# Changes to a minibinder against a plant AIG2-like protein

The target is a seed plant (Spermatophyta) protein containing a gamma-glutamylcyclotransferase AIG2-like domain, and the sequence used here may cover only part of the full protein. The site is a patch of strands and adjoining loops, where nonpolar side chains lie among charged ones. The binder is a helical miniprotein of 65 residues.

Target sequence: MGIPLKNEESSSASISASSPVNHSSYHANASANGNSNSSNGVDSSHSSSGAPSHIFLYGDSRPDAPSNTQNLPGLQNKRAWLLGSRLYSFSTGGVRRAAVKLEESGHAVLGYAVSTNDSMGITRLLDEFERREYLPDLYERDIVEVISERGERLQSYIYHRPDVNPSNLIPTGDWLRQ

Starting binder: MSPEQRTIYRLARKGARKAKALGLSPLAMFDEVEDAFLAEHPKVPATSSLTPRILKVLIELAEQQ

The predicted pose of the binder on its target:
Amino acid sequence: MGIPLKNEESSSASISASSPVNHSSYHANASANGNSNSSNGVDSSHSSSGAPSHIFLYGDSRPDAPSNTQNLPGLQNKRAWLLGSRLYSFSTGGVRRAAVKLEESGHAVLGYAVSTNDSMGITRLLDEFERREYLPDLYERDIVEVISERGERLQSYIYHRPDVNPSNLIPTGDWLRQ
Amino acid sequence: MSPEQRTIYRLARKGARKAKALGLSPLAMFDEVEDAFLAEHPKVPATSSLTPRILKVLIELAEQQ
């Protein structure tokens, strides 16, 4: 029994370049959580191989979250951890939201590395979750390494906030265990 | 080595043996190891700082498999 989605994994190298309508994430932070980030993905409109094929979801859009009203068809979800990070809340417009702060040595955040092999591609996933939860005006996008329950080290997009309020810490690092 | 770290190693090794018998990575046992640790150390809060301590040992054991 369980709400967690299958641990089936898919390595997708196909990247669509259809997301330039959002502000660029030239803000590449290579020192996050002690994982090395690849910064070769500075919002080039050329096709770029080697860009992440996963998004790390850690808030209301987690596959196992009760608030998650729809899963896109064809997603593969891997339960995973982002080391060197802490989880916070913040509120805007009366809506309480999850935020990761990077570069928090000795801490970790639980989430899901999510990917797809379908024609949707990573760009469609980014567009969807930027609309649903990780609003571009509220979050910075970066690339991190997460580690899955199967021991895989996965390059993943992450939505994070550099400024957080320490009084809004989620001590468990798990949005569903507040 | 601290008492907490000794407990983590013992519980993680037990979890890793179970994982091996099931054909799973030791990392699949994280929840079971964390729950057992907290049951033995009820004054330790479930915090994100405990997570990397347990993960570090499980990763080490996975590399030995």

All structures, contacts and outcomes described here come from model predictions, and none from experiment.

The starting binder meets the target through its second and third helices and the loops leading into them. From helix 2, Leu27 rests against the target's Ile147 and Glu149, Phe30 lies on Trp81, and Asp31 and Glu34 form salt bridges with Arg79 and Arg177. From helix 3, Ser48 hydrogen-bonds to the target's His107 and Pro171, Pro52 covers Gly106, His107 and Ala108, Leu55 meets Trp81 and Leu83, and Ile59 meets Ile147.

A script chooses the changes. Each variant is built on the incumbent, the best design so far, and compared with it.

## L55A

L55A is a large predicted loss. The binder's Leu55, in helix 3, lies against the target's Trp81 and Leu83, and with alanine there the model cannot place the binder with confidence. Trimming leucine to a methyl group probably leaves this hydrophobic patch uncovered, although there is no reliable structure in which to check that. The starting design remains the incumbent.

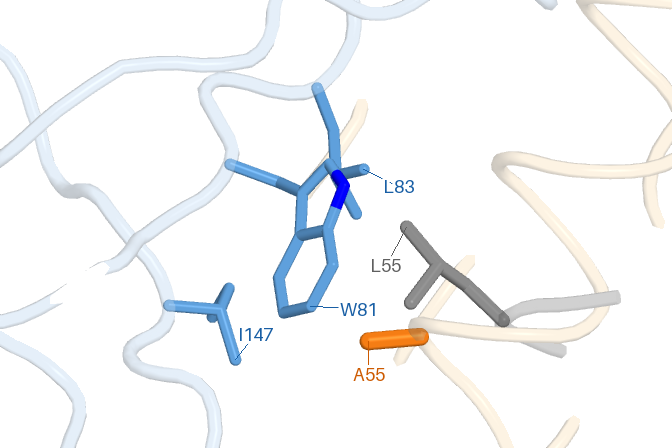
L55A beside the target's Trp81, Leu83 and Ile147, with the old side chain in gray, the new one in orange and target residues in blue. Throughout, dashed lines are the polar contacts of just the one model drawn; the text goes by what most predictions agree on, which may be fewer bonds.

## L27Y + E34Q + A46K

This variant is far inferior by the score. In helix 2, Tyr27 keeps the leucine's contacts with the target's Ile147 and Glu149 and adds Gly151, while Gln34 gives up the salt bridge to Arg177. In the loop, Lys46 puts a positive charge near that same arginine, where alanine only grazed it. Elsewhere, the binder's Asp31 comes close to the target's negatively charged Glu149, Ile59 leaves Ile147, and Thr51 gains contact with Trp81.

Trading an attraction for a repulsion at Arg177 is a plausible cause, but the three changes cannot be separated. None is kept.

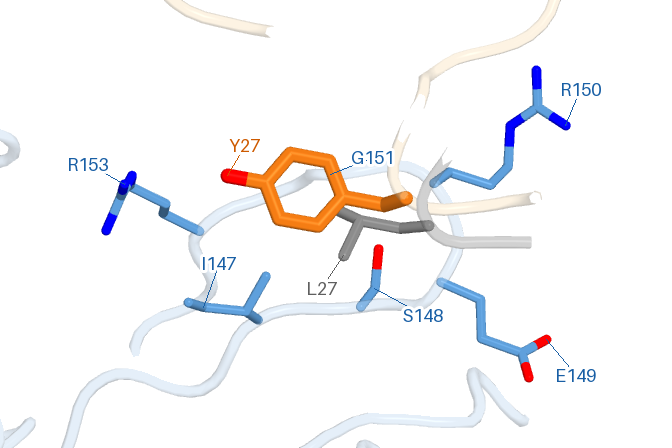
L27Y with the target's Ile147, Glu149, Gly151 and neighboring residues.

## L55F

A large predicted loss follows L55F. As with alanine, the leucine's contacts with the target's Trp81 and Leu83 give way to a complex the model cannot settle on. Phenylalanine is amply hydrophobic, so nonpolar character alone does not seem to be enough. The failure of both a smaller and a larger residue suggests that this spot selects for leucine's size and branched shape.

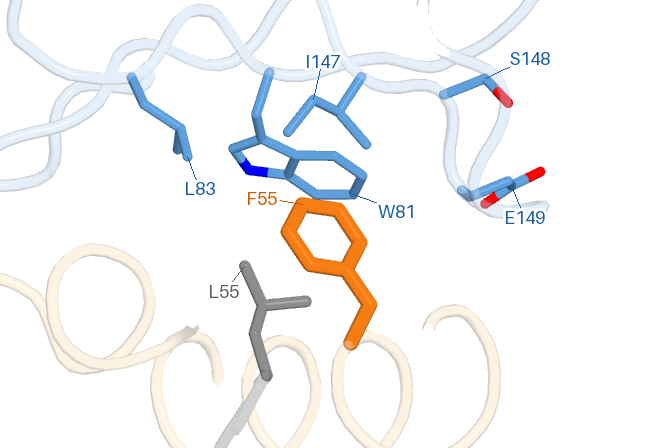
L55F near the target's Trp81, Leu83 and Ile147 through Glu149.

## S49T

S49T is superior by the score. Near the start of helix 3, the binder's Ser49 only brushes the target's Gly106 and His107, whereas Thr49 sits firmly against His107. Threonine retains the hydroxyl and adds a methyl group, which may provide a little more surface for the histidine ring to rest on. The variant becomes the incumbent.

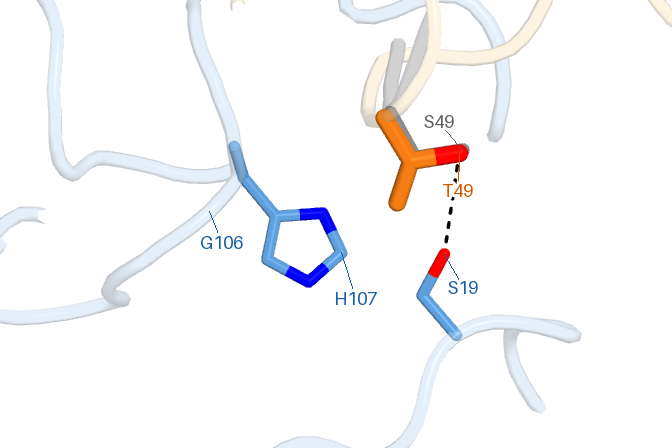
S49T with the target's Ser19, Gly106 and His107, the old binder overlaid on the new pose.

## M29F

M29F brings a large predicted loss. Neither methionine nor phenylalanine at this helix 2 position makes lasting contact with the target, and the only new interaction is between the binder's Thr47 and the target's Pro171. The contacts do not explain the result. A rigid ring might disturb the binder's own packing, but that is conjecture. Met29 stays.

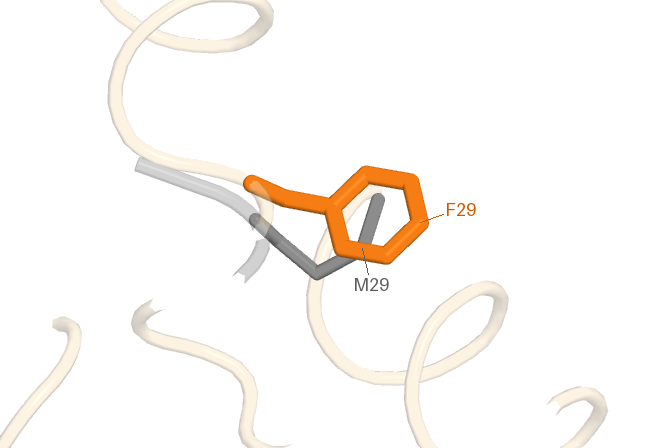
M29F, with no target residue near enough to be drawn.

## A28G + E34Y + R53Q

Together these changes are far inferior by the score. The backbone hydrogen bond between the binder's Ala28 and the target's Glu149 disappears with glycine, and Tyr34 offers nothing in place of the salt bridge to Arg177. Position 53, in helix 3, is off the interface as either arginine or glutamine. The binder also moves, and its Ser48 loses a hydrogen bond to the backbone of the target's Pro171.

Glycine may loosen the start of helix 2, and removing Glu34 again coincides with a loss, but neither effect is isolated. The incumbent stands.

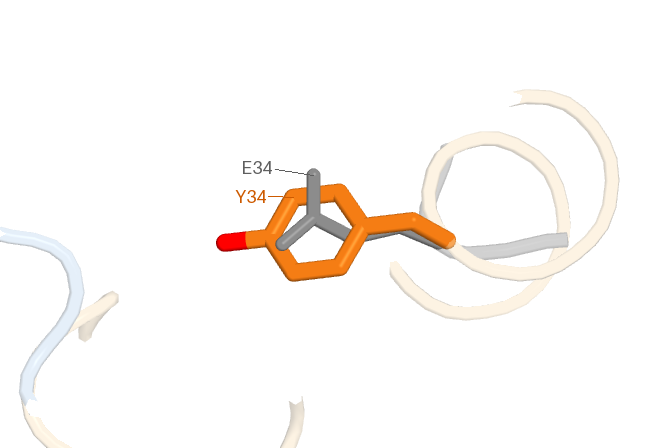
E34Y, with the old binder overlaid on the new pose and no target residue close enough to show.

## S25L

The prediction for S25L is a large loss. The binder's Ser25, in the loop before helix 2, touches the target's Arg150. Leucine keeps that contact and also reaches Gly151, so lost contacts are not the explanation. Serine just ahead of a helix often caps it by hydrogen-bonding to exposed backbone amides, and leucine's inability to do so may matter more than its added surface. Ser25 is retained.

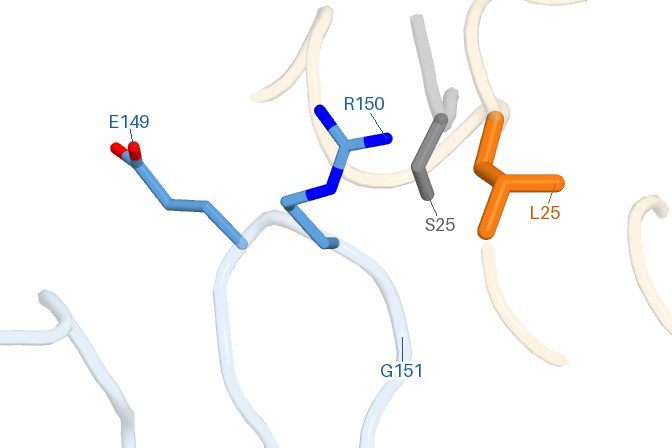
L25 replacing serine (S25L) beside the target's Glu149, Arg150 and Gly151.

## L27F

By the score, L27F is far inferior. In the incumbent, the binder's Leu27 fits against the target's Ile147, Glu149 and Gly151, and phenylalanine keeps only Ile147. The binder settles differently: its Ser48 loses the hydrogen bond to His107 while gaining contact with Pro171, and its Ile59 moves from Ile147 to Leu83.

The ring appears to fit poorly enough to disturb distant contacts. Ile59 also leaves Ile147 in the earlier Tyr27 variant, which is consistent with aromatic bulk being unwelcome here. Leu27 stays.

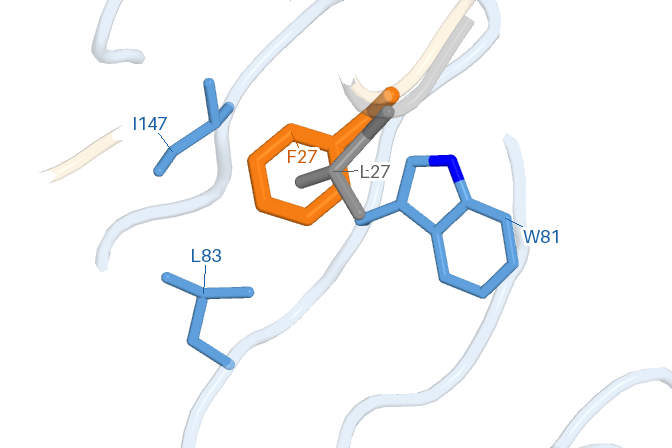
L27F with the target's Trp81, Leu83 and Ile147, the old binder superposed on the new pose.

## L55F on the Thr49 background

L55F is again a large predicted loss, this time in a binder carrying Thr49. With phenylalanine replacing the leucine that meets the target's Trp81 and Leu83, no dependable binding arrangement emerges. The gain at the start of helix 3 does not make up for the apparent misfit farther along it, and the change is discarded.

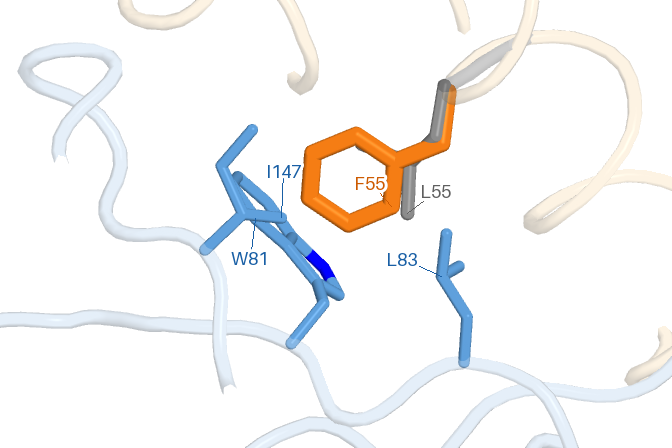
L55F with the target's Trp81, Leu83 and Ile147, the variant overlaid on the earlier design's pose.

## S48E + R53E + E63P

This set of helix 3 changes is far inferior by the score. In the incumbent, the binder's Ser48 hydrogen-bonds to the target's His107 and to the backbone at Ala108 and Pro171. Glu48 gains a salt bridge with Arg86 and still touches His107 and Pro171, but of those hydrogen bonds only the one between its backbone and that of Pro171 survives. Position 53 remains away from the target. Pro63 removes the incumbent's salt bridge to Arg153, and the binder's placement changes.

The new salt bridge does not rescue the set. Both the loss of serine's compact bonding and a proline in the helix could contribute, and all three changes are dropped.

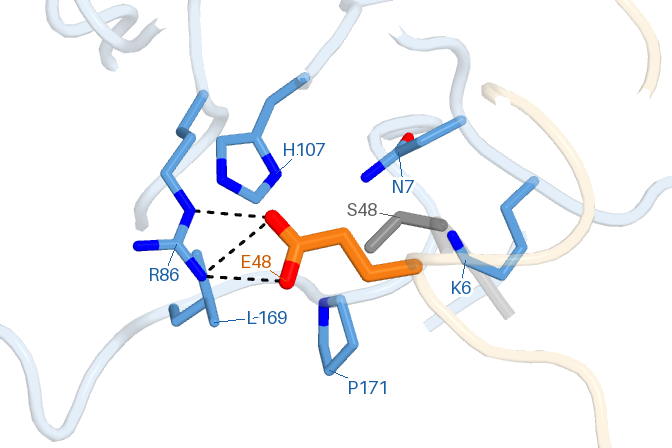
S48E among target residues including Arg86, His107 and Pro171, with the old binder overlaid on the new pose.

## F30Y + T49A + K56M

This combination is a predicted gain. In helix 2, Tyr30 lies on the target's Trp81 as phenylalanine did. In helix 3, Ala49 gives up threonine's firm contact and only skims Gly106 and His107, while Met56 lightly touches Leu83, which lysine did not. The binder's Thr47 also picks up contact with Pro171.

Methionine may suit the edge of the hydrophobic patch, and alanine favors a helix, but no single change can be credited. The Thr49 contact with His107 is evidently dispensable in this setting. All three changes pass into the new incumbent.

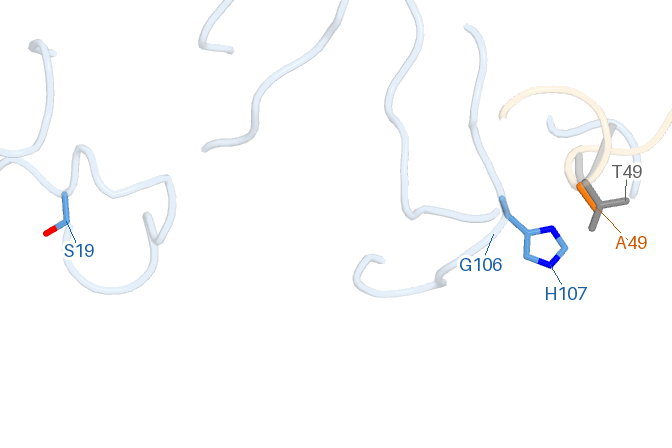
T49A near the target's Ser19, Gly106 and His107.

## P52Y

P52Y proves superior by the score. The binder's Pro52, in helix 3, covers the target's Gly106, His107 and Ala108. Tyrosine keeps the first two and trades Ala108 for Leu83. As the binder adjusts, its Leu27 gains Trp81 and its Ser48 lies closer against His107, while Thr47 leaves Pro171 and Thr51 leaves Ala108.

The aromatic ring probably helps by spanning the gap between the target's loop and its hydrophobic patch. Replacing proline also restores a backbone amide to the helix, which may contribute. Tyr52 is carried forward.

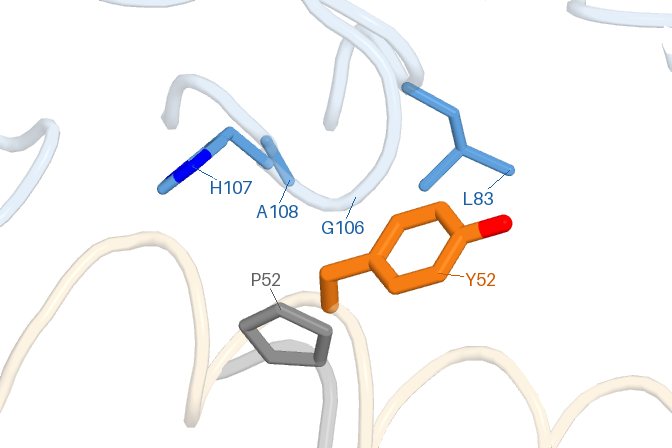
P52Y with the target's Leu83, Gly106, His107 and Ala108.

## I59R

I59R is about level with the incumbent by the score. Toward the end of helix 3, arginine touches the target's Ile147 just as isoleucine does, with some repositioning of the binder. The aliphatic stem of arginine can probably stand in for a nonpolar side chain here while its charged tip stays exposed. With no gain, Ile59 is kept.

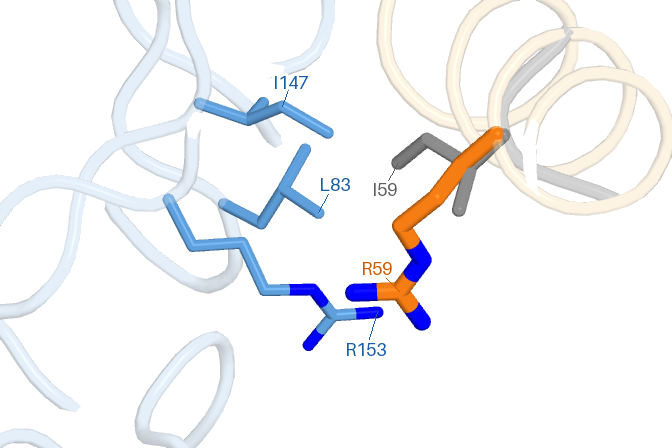
I59R near the target's Leu83, Ile147 and Arg153.

## A28Y

A28Y gives no clear predicted gain or loss. The binder's Tyr28 preserves alanine's backbone hydrogen bond to the target's Glu149, although the binder moves and its Leu27 loses contact with Trp81. A bond made by the main chain can survive a much larger side chain, which probably explains the tolerance. It vanishes in the earlier Gly28 variant, but other changes are present there too. Ala28 stays.

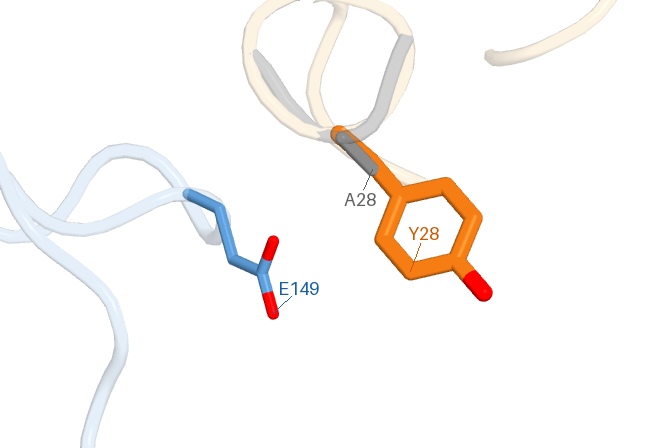
A28Y beside the target's Glu149.

## T51V

The score is essentially unchanged by T51V. In helix 3, the binder's Thr51 has only glancing contact with the target's Trp81, Ala108 and Thr172. Valine, similar in shape but with a methyl in place of the hydroxyl, rests against Ala108 in a somewhat different binding arrangement. The tie suggests that neither the hydroxyl nor the firmer contact counts for much, and the incumbent keeps threonine.

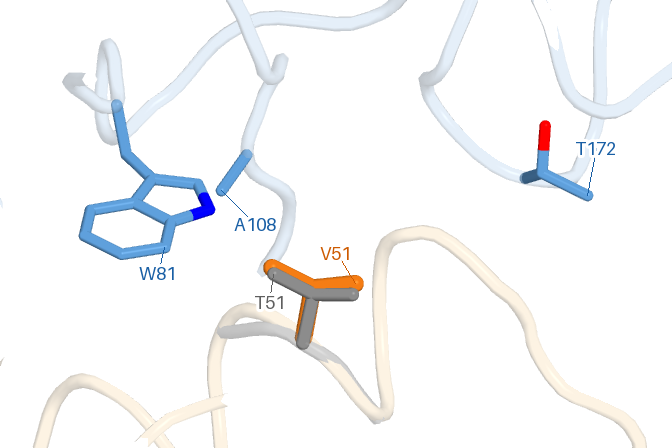
T51V with the target's Trp81, Ala108 and Thr172, the old binder overlaid on the new pose.

## R6K + A36E + A49S

These three changes leave the prediction about where it was. Position 6 in helix 1 and position 36 in helix 2 stay clear of the target before and after, and Ser49 brushes the target's Gly106 and His107 as lightly as alanine does. A nearly unchanged interface fits the neutral result, and the set is not adopted.

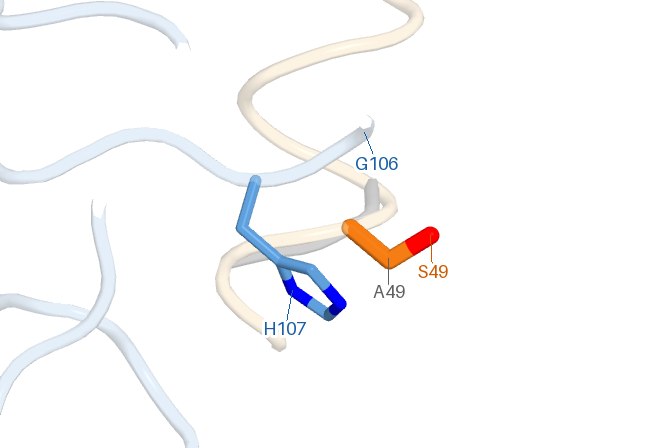
A49S next to the target's Gly106 and His107.

## Y52H

Y52H is neither superior nor inferior by the score. Although the binder repositions, His52 meets the same target residues as tyrosine: Leu83, Gly106 and His107. This suggests that the advantage over proline does not depend on tyrosine's hydroxyl or full length. Both residues offer a flat ring and a backbone amide, so those two explanations remain open. Tyr52 stays.

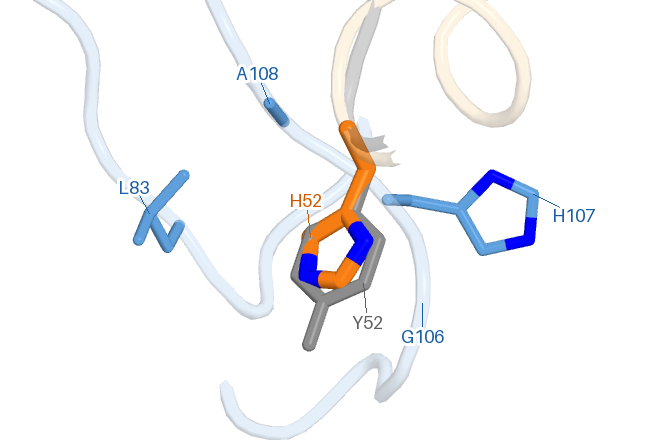
Y52H with the target's Leu83, Gly106, His107 and Ala108.

## The final design

The best design overall is the P52Y variant, which differs from the start by F30Y + S49A + P52Y + K56M, with position 49 having passed through threonine. It is far superior to the starting binder by the score, and its interface is predicted with confidence.

Final binder: MSPEQRTIYRLARKGARKAKALGLSPLAMYDEVEDAFLAEHPKVPATSALTYRILMVLIELAEQQ

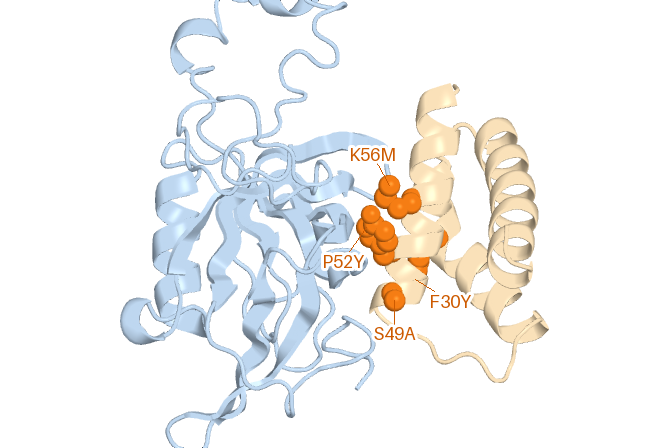
The final complex, with the target in pale blue, the binder in pale orange and the side chains that differ from the start as orange spheres.

## What this target wants from a binder

The predictions favor close shape matching over the target's Trp81, Leu83 and Ile147. Binder position 55 calls for leucine, since both alanine and phenylalanine bring large predicted losses, and position 27 prefers leucine to an aromatic ring. Position 30 lies on Trp81 as either phenylalanine or tyrosine. At position 52, tyrosine is favored over proline and histidine does about as well, each linking Leu83 to Gly106 and His107.

Around this core, the favored designs keep Ser48 hydrogen-bonded to the target's His107 and nearby backbone, and the backbone of residue 28 bonded to Glu149. The binder's acidic Asp31, Glu34 and Glu63 pair with the target's Arg79, Arg177 and Arg153. These polar contacts look worth preserving, though none is removed on its own.

The predictions leave more freedom elsewhere: position 28 accepts tyrosine, 49 takes small residues, 51 accepts valine and 59 accepts arginine. They argue against leucine in place of Ser25 and phenylalanine in place of Met29, even though neither costs a contact. On the weaker evidence of combined changes, they also discourage positive charge near the target's Arg177, glycine at 28, glutamate at 48 and proline at 63.